# A nanobody against a rust fungus DUF4219 protein

A surface that mixes hydrophobic side chains with small polar groups and charges poses a chemical problem: a binder has to cover the greasy parts without stranding polar atoms away from water. The site here, on a DUF4219 domain-containing protein from Austropuccinia psidii MF-1, is such a mixture, spread over helices and loops.

The target sequence, possibly one domain of the protein: MNEKTLEIKDISSIPILDGTNYGHWQMRMKIYLRSRDLLDVCEKSRINDASTSASNRWSKASFEAINIITTRLTERVFREIINSETIENSHLLWSKISEQYASKRAVNRGRV

The starting nanobody: QVKLEESGGGLVQAGRSLRLSCAASEHISSFVLMGWFRQAPGKERESVAVINFYINLPSYADSVKGRFTISRDNAKKTLYLQMNSLKPEDTAVYYCAAEGITSLASWSWGQGTQVTVSS

A model of the two together, with the target as the first chain:
Amino acid sequence: MNEKTLEIKDISSIPILDGTNYGHWQMRMKIYLRSRDLLDVCEKSRINDASTSASNRWSKASFEAINIITTRLTERVFREIINSETIENSHLLWSKISEQYASKRAVNRGRV
Amino acid sequence: QVKLEESGGGLVQAGRSLRLSCAASEHISSFVLMGWFRQAPGKERESVAVINFYINLPSYADSVKGRFTISRDNAKKTLYLQMNSLKPEDTAVYYCAAEGITSLASWSWGQGTQVTVSS
């Protein structure tokens, strides 16, 4: 079986984030990103003093993570989250999604 | 319902080029992922080229990198696959497919177009 066919199947199993399902989206997205060694570039800041080699690896991984994450957003969420900073930095993208939708989850929990 | 229609397949000699077209019934904003897949006789369907329409980022199977190019014309609602330096191993039925942004997040598939590369 072709690896890219499996990759597309696996990515399609991640629900599309619509603002009501952050917990489910976040857990499946983390599992997927970790399996591809991409979770670190989402959870940790870019290394400013790194060698050219390390900086290039970060940038490639960051771009791949952004590509994956953006496929699992509704158009509305995409417009709310993506800007000139988050489109170029996976850590900023990941953090902004968490800030915007995890606080929604905290508010909903308080209403239970 | 999204409808996708491929065209441009045919018989071509190895080393030559073909351009496949995929006409979509809906505007590109209805899709997040769109791409080309192929299935050779007795083999499983495999991805050839896929593009993330939000950020206009293509990805390619290793076997076609440098030879195939995915592109689009938004005004015509058409996705293209430029296939250069064709090899007999590229012989397959080629399918256009798109994943919408609706809650179902399922793939829509065209009927396919045959590409046959003779040595």

Residues are numbered sequentially along each chain, not by an antibody scheme. All structures and binding changes were predicted by computer, with nothing measured in the lab. Every replacement was made in the nanobody and compared with the running best, initially the starting design.

## CDR1, CDR2 and the threonine face

The first trial changed valine 32 to methionine and leucine 33 to isoleucine in CDR1, and ranked far worse. Both original residues had rested against the target's Thr71, and the variant could not be placed reliably. Extra length or altered branching may have spoiled that fit, but the effects could not be separated.

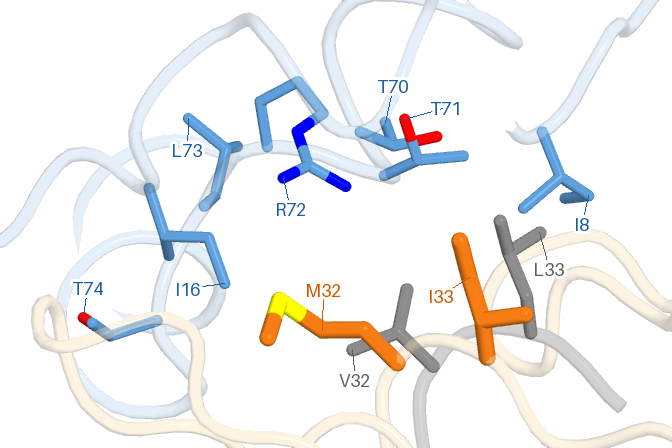
Valine 32 to methionine and leucine 33 to isoleucine near target Thr70, Thr71 and Arg72, with old side chains gray, new ones orange and target residues blue. Each close-up shows one of several predicted models, with close polar atoms joined by dashes; the description keeps to bonds found in a majority of the models.

Tyrosine 54 to asparagine in CDR2, together with alanine 105 to methionine in CDR3, was predicted to be strongly deleterious. Tyr54 had lain against the target's Thr70, Glu75 and Phe78 and hydrogen-bonded to the backbone of Leu73 and Glu75, while Ala105 touched target Ile16. No convincing complex formed, and either replacement could have been responsible.

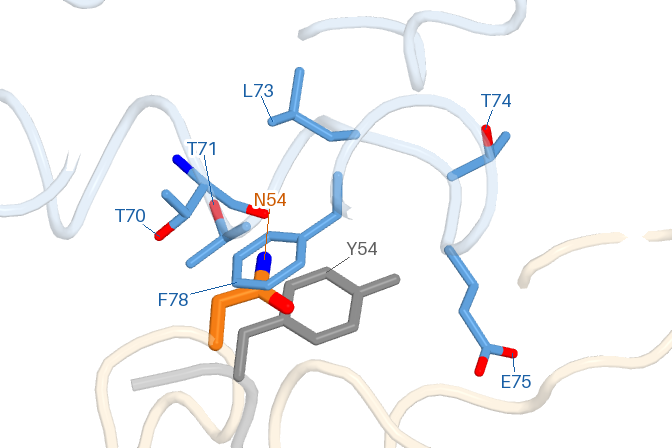
Tyrosine 54 to asparagine, overlaid on the earlier pose near target Thr70, Glu75 and Phe78.

Tyrosine 54 to valine, made alone, also ranked far worse. The binding mode became uncertain, plausibly because valine is short and has no polar tip to offer the target's backbone.

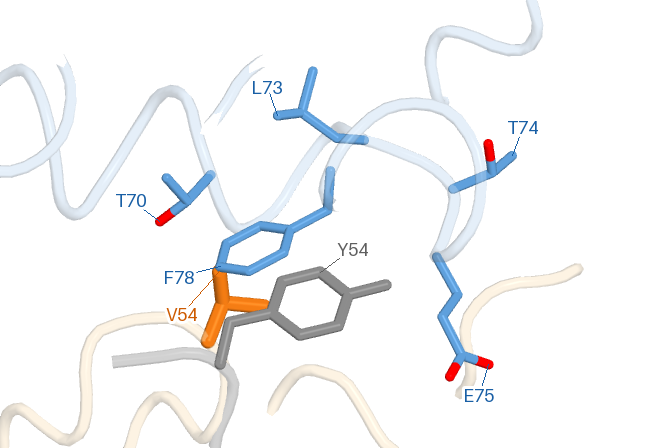
Tyrosine 54 to valine, overlaid on the earlier pose near target Leu73, Glu75 and Phe78.

Changing asparagine 52 to leucine in CDR2 was expected to reduce affinity sharply. Asn52 had hydrogen-bonded to the target's Asn67, including its backbone, and to Thr70, while touching Thr71. Leucine is similar in size but cannot make those bonds, which may explain why no dependable pose emerged.

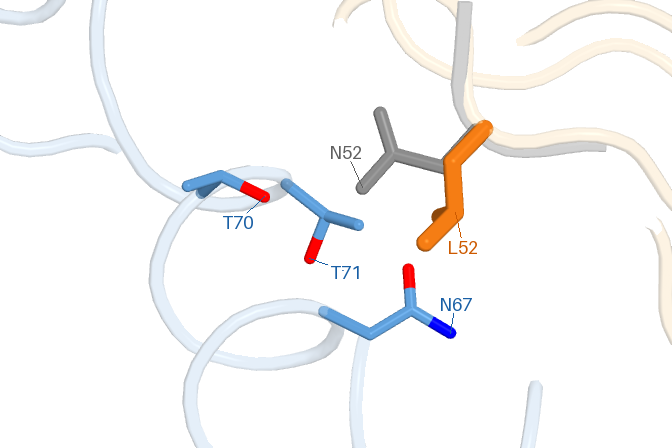
Asparagine 52 to leucine, overlaid on the earlier pose near target Asn67, Thr70 and Thr71.

A trial pairing serine 59 to aspartate in CDR2 with glycine 100 to lysine in CDR3 ranked far worse. The originals had only grazed the target, at Lys4 and Ile16 respectively. Such slight contacts did not explain why the complex became uncertain.

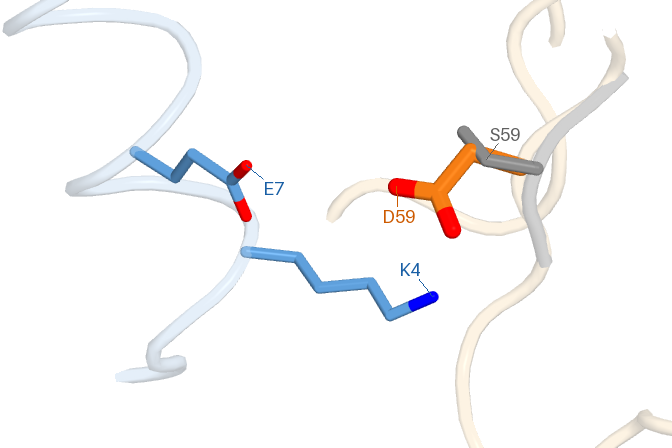
Serine 59 to aspartate, overlaid on the earlier pose near target Lys4 and Glu7.

Leucine 33 to glutamate was predicted to be strongly deleterious, leaving no trustworthy pose. It swapped the hydrocarbon resting on target Thr71 for a carboxylate, which is probably costly to shield from water there.

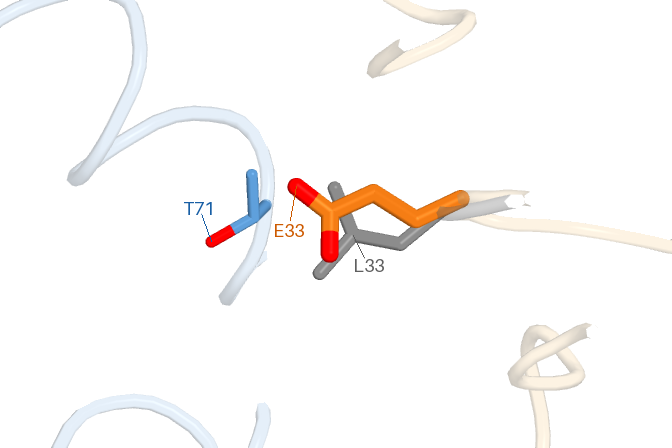
Leucine 33 to glutamate, overlaid on the earlier pose near target Thr71.

Asparagine 52 to valine ranked far worse, with the nanobody's position again unresolved. Like leucine, valine lacks an amide, suggesting that the target's Asn67 and Thr70 needed a hydrogen-bonding partner.

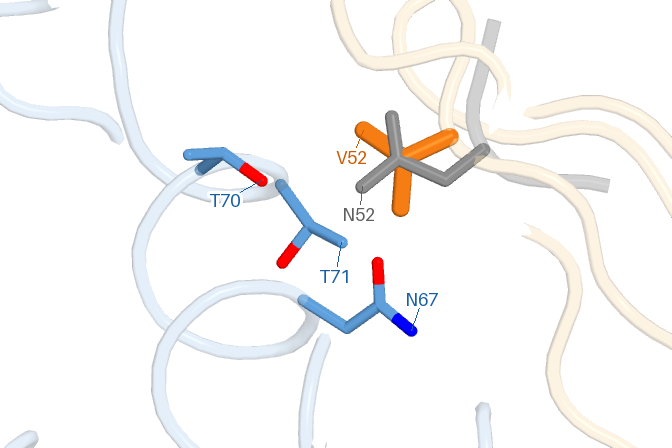
Asparagine 52 to valine near target Asn67, Thr70 and Thr71.

## Position 57 and the Phe63 patch

Serine 29 to glycine in CDR1, combined with leucine 57 to glutamine in CDR2, was expected to reduce affinity greatly. Ser29 had just brushed target Glu75, whereas Leu57 sat against target Phe63 and Asn67. A looser loop or a weaker hydrophobic contact might account for the lack of a credible complex.

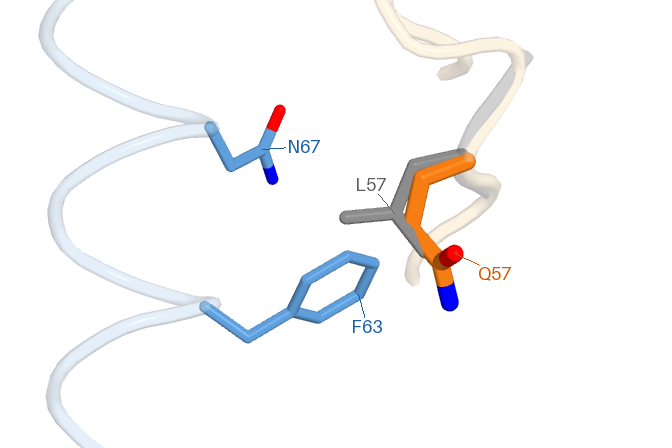
Leucine 57 to glutamine, overlaid on the earlier pose near target Phe63 and Asn67.

Leucine 57 to tyrosine ranked far better and became the running best. Tyr57 kept the contacts with target Phe63 and Asn67 and added a hydrogen bond to Glu3. Elsewhere, the nanobody's framework Ser47 gained hydrogen bonds to target Glu7 and the backbone of Leu6. An aromatic ring with a polar tip seemed to suit this spot, covering the helix while reaching the target's N-terminal loop.

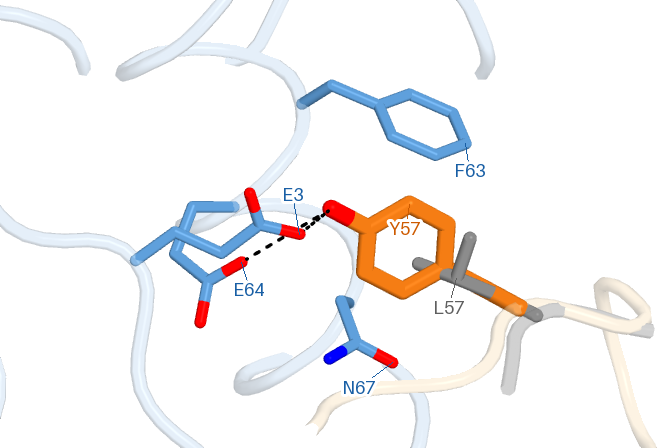
Leucine 57 to tyrosine near target Glu3, Phe63 and Asn67.

## The N-terminal stretch and the Phe78 side

In CDR3, tryptophan 107 to phenylalanine was predicted to be neutral and was not kept. Phe107 still touched the target's Ile8 and Ser12 but could not repeat the indole's hydrogen bond to Ser12. Nanobody Leu33 and Ser59 also lost contact with target Leu6 and Thr5, apparently at little cost.

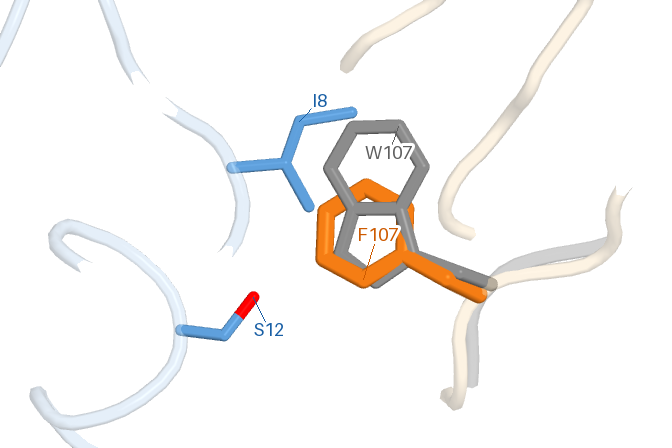
Tryptophan 107 to phenylalanine near target Ile8 and Ser12.

Tyrosine 54 to leucine ranked far worse. Leu54 retained only the contact with target Phe78, giving up Thr70, Leu73, Glu75 and the backbone hydrogen bonds. Nanobody Ile55 picked up Thr70, but Ser47 and Ser59 lost links to the target's Glu7 and Thr5. Hydrophobic contact alone appeared insufficient at position 54.

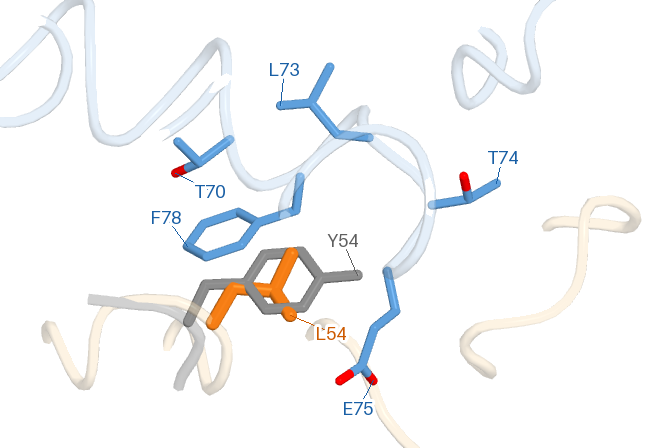
Tyrosine 54 to leucine near target Thr70, Leu73, Glu75 and Phe78.

The replacement of serine 59 to tyrosine was predicted to be strongly deleterious. In the running best, Ser59 lay against target Thr5. The variant had no well-defined pose, perhaps because the ring needed more room than was available.

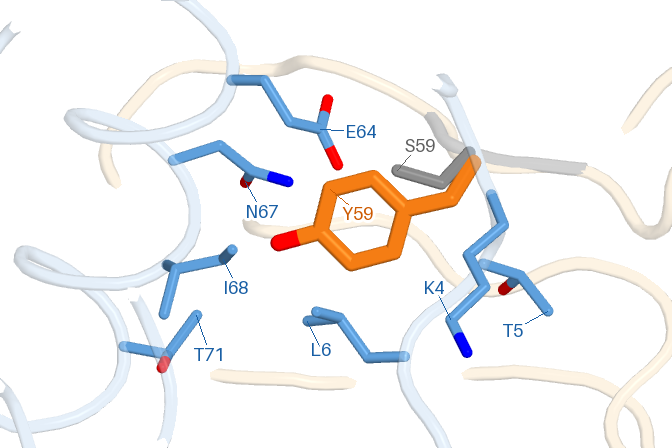
Serine 59 to tyrosine, overlaid on the earlier pose near target Thr5, Leu6, Glu64 and Asn67.

Tyrosine 54 to phenylalanine with isoleucine 55 to valine, both in CDR2, ranked far worse. Phe54 still met the target's Thr70 and Phe78 but, lacking a hydroxyl, made no bonds to its backbone. Val55 kept target Ile87 and gained Thr70, while losing Phe63, Asn67 and Phe78. Either set of losses could have mattered.

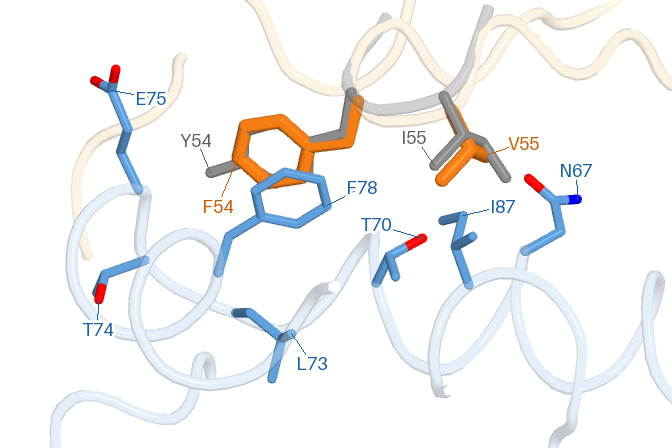
Tyrosine 54 to phenylalanine and isoleucine 55 to valine near target Thr70, Phe78 and Ile87.

Tyrosine 54 to valine, retried with Tyr57 present, was again expected to reduce affinity greatly. No reliable complex was found, so the added contacts around Tyr57 apparently could not compensate.

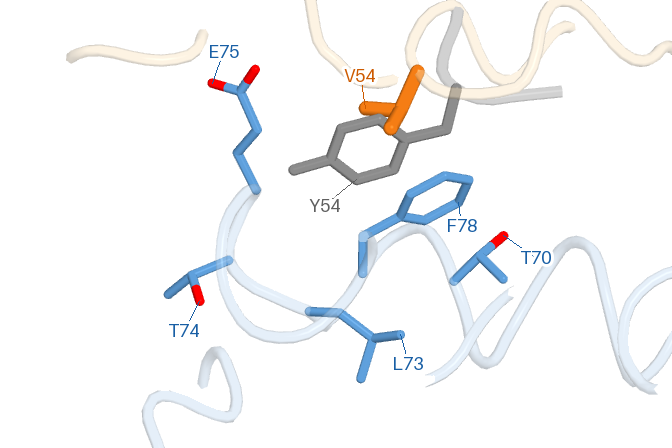
Tyrosine 54 to valine near target Leu73, Glu75 and Phe78.

## CDR2 and CDR3 around Glu75 and Ile16

Tyrosine 54 to arginine, with leucine 104 to glutamine in CDR3, was expected to enhance affinity, and both entered the running best. Arg54 preserved the contact with target Phe78, hydrogen-bonded to the backbone of Thr70 and Leu73, and formed a salt bridge with Glu75. Arginine can supply tyrosine's reach and hydrogen-bond donation while adding a complementary charge. Position 104 had no persistent target contact before or after, but the trial could not divide the credit.

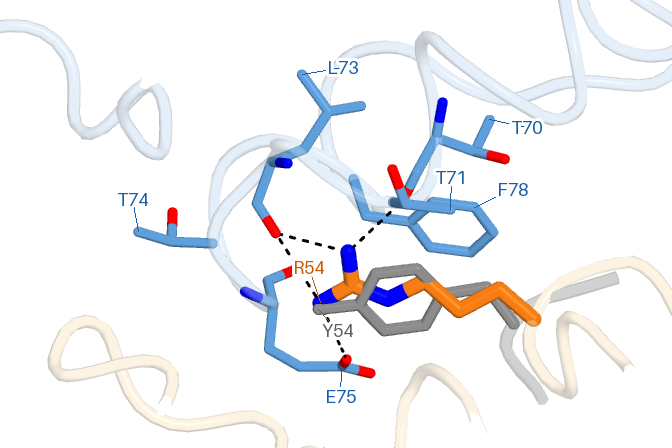
Tyrosine 54 to arginine near target Thr70, Leu73, Glu75 and Phe78.

Alanine 105 to glycine ranked better and was carried forward. Position 105 gave up target Ile16, and neighboring Gln104 took over that contact. Nanobody Ser59 gained a hydrogen bond to target Thr5 and framework Lys65 a salt bridge with target Glu3, while Val32 left target Thr71. Glycine's small size or flexibility may have let CDR3 settle differently.

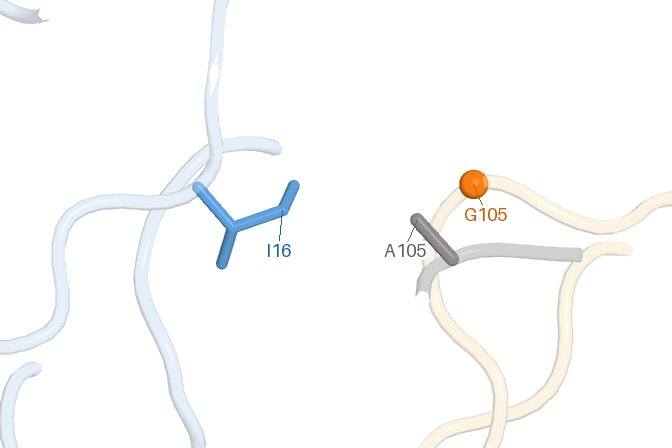
Alanine 105 to glycine near target Ile16.

Tryptophan 107 to phenylalanine once more ranked about the same and was not retained. Either ring rested on target Ile8, suggesting that the smaller one sufficed. A new salt bridge between nanobody Glu44 and target Lys9 brought no net predicted gain.

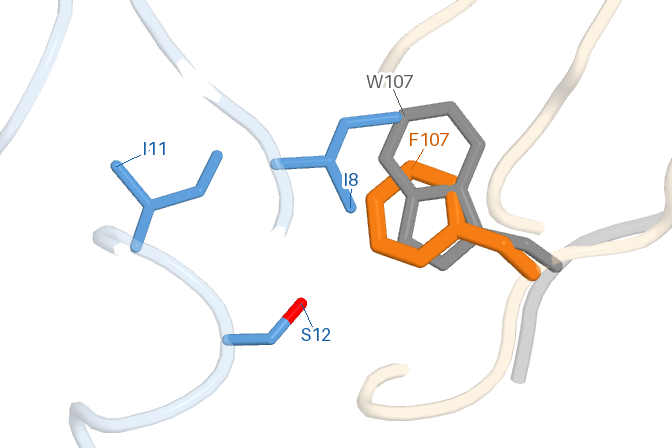
Tryptophan 107 to phenylalanine near target Ile8, Ile11 and Ser12.

Arginine 54 to glutamine was predicted to be deleterious. Gln54 kept the backbone hydrogen bonds and the contact with target Phe78, but lost the salt bridge to Glu75. Some contacts were gained elsewhere, including nanobody Trp107's hydrogen bond to target Ser12, while Ser47 let go of target Glu7 and Ile55 of target Ile66. The comparison suggested that arginine's charge contributed beyond its hydrogen bonding.

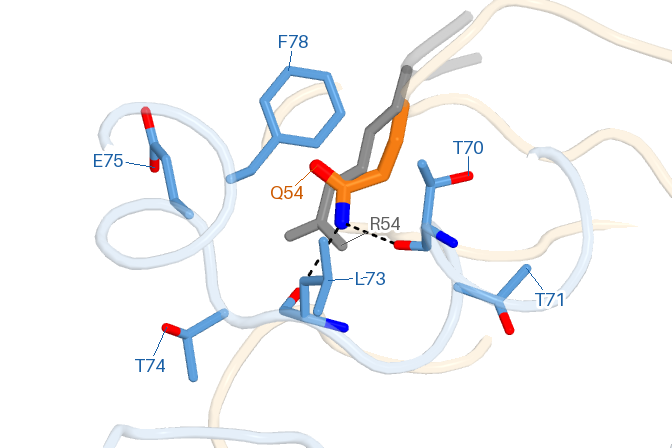
Arginine 54 to glutamine near target Thr70, Leu73, Glu75 and Phe78.

## The whole interface

The best design overall carried Arg54, Tyr57, Gln104 and Gly105. It ranked far better than the start, with a confidently predicted interface.

Its sequence: QVKLEESGGGLVQAGRSLRLSCAASEHISSFVLMGWFRQAPGKERESVAVINFRINYPSYADSVKGRFTISRDNAKKTLYLQMNSLKPEDTAVYYCAAEGITSQGSWSWGQGTQVTVSS

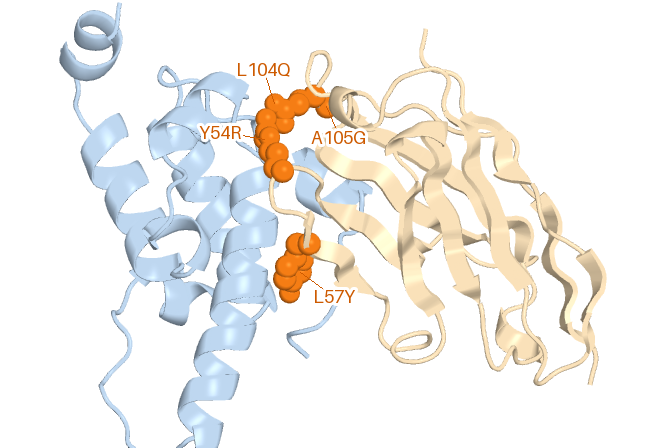
The final complex, with the target pale blue, the nanobody pale orange and side chains that differ from the start as orange spheres.

The predictions favored an interface centered on CDR2. Position 52 preferred its amide, bonded to target Asn67 and Thr70. Position 54 did best with a long, positively charged donor that reached the target's backbone and Glu75 while touching Phe78. Hydrophobic Ile55 covered target Phe78 and Ile87, and position 57 favored tyrosine against target Phe63.

Around that core, the predictions favored leucine at 33 against target Thr71, a small serine at 59 beside target Thr5, and glycine at 105. Either tested aromatic ring served at 107 against target Ile8. Nanobody Ser47 bonded to the target's N-terminal loop and Glu99 paired with target Arg72, although neither was varied. The choices to avoid, by these predictions, were aliphatic side chains at 52 or 54, a negative charge at 33 and a bulky ring at 59.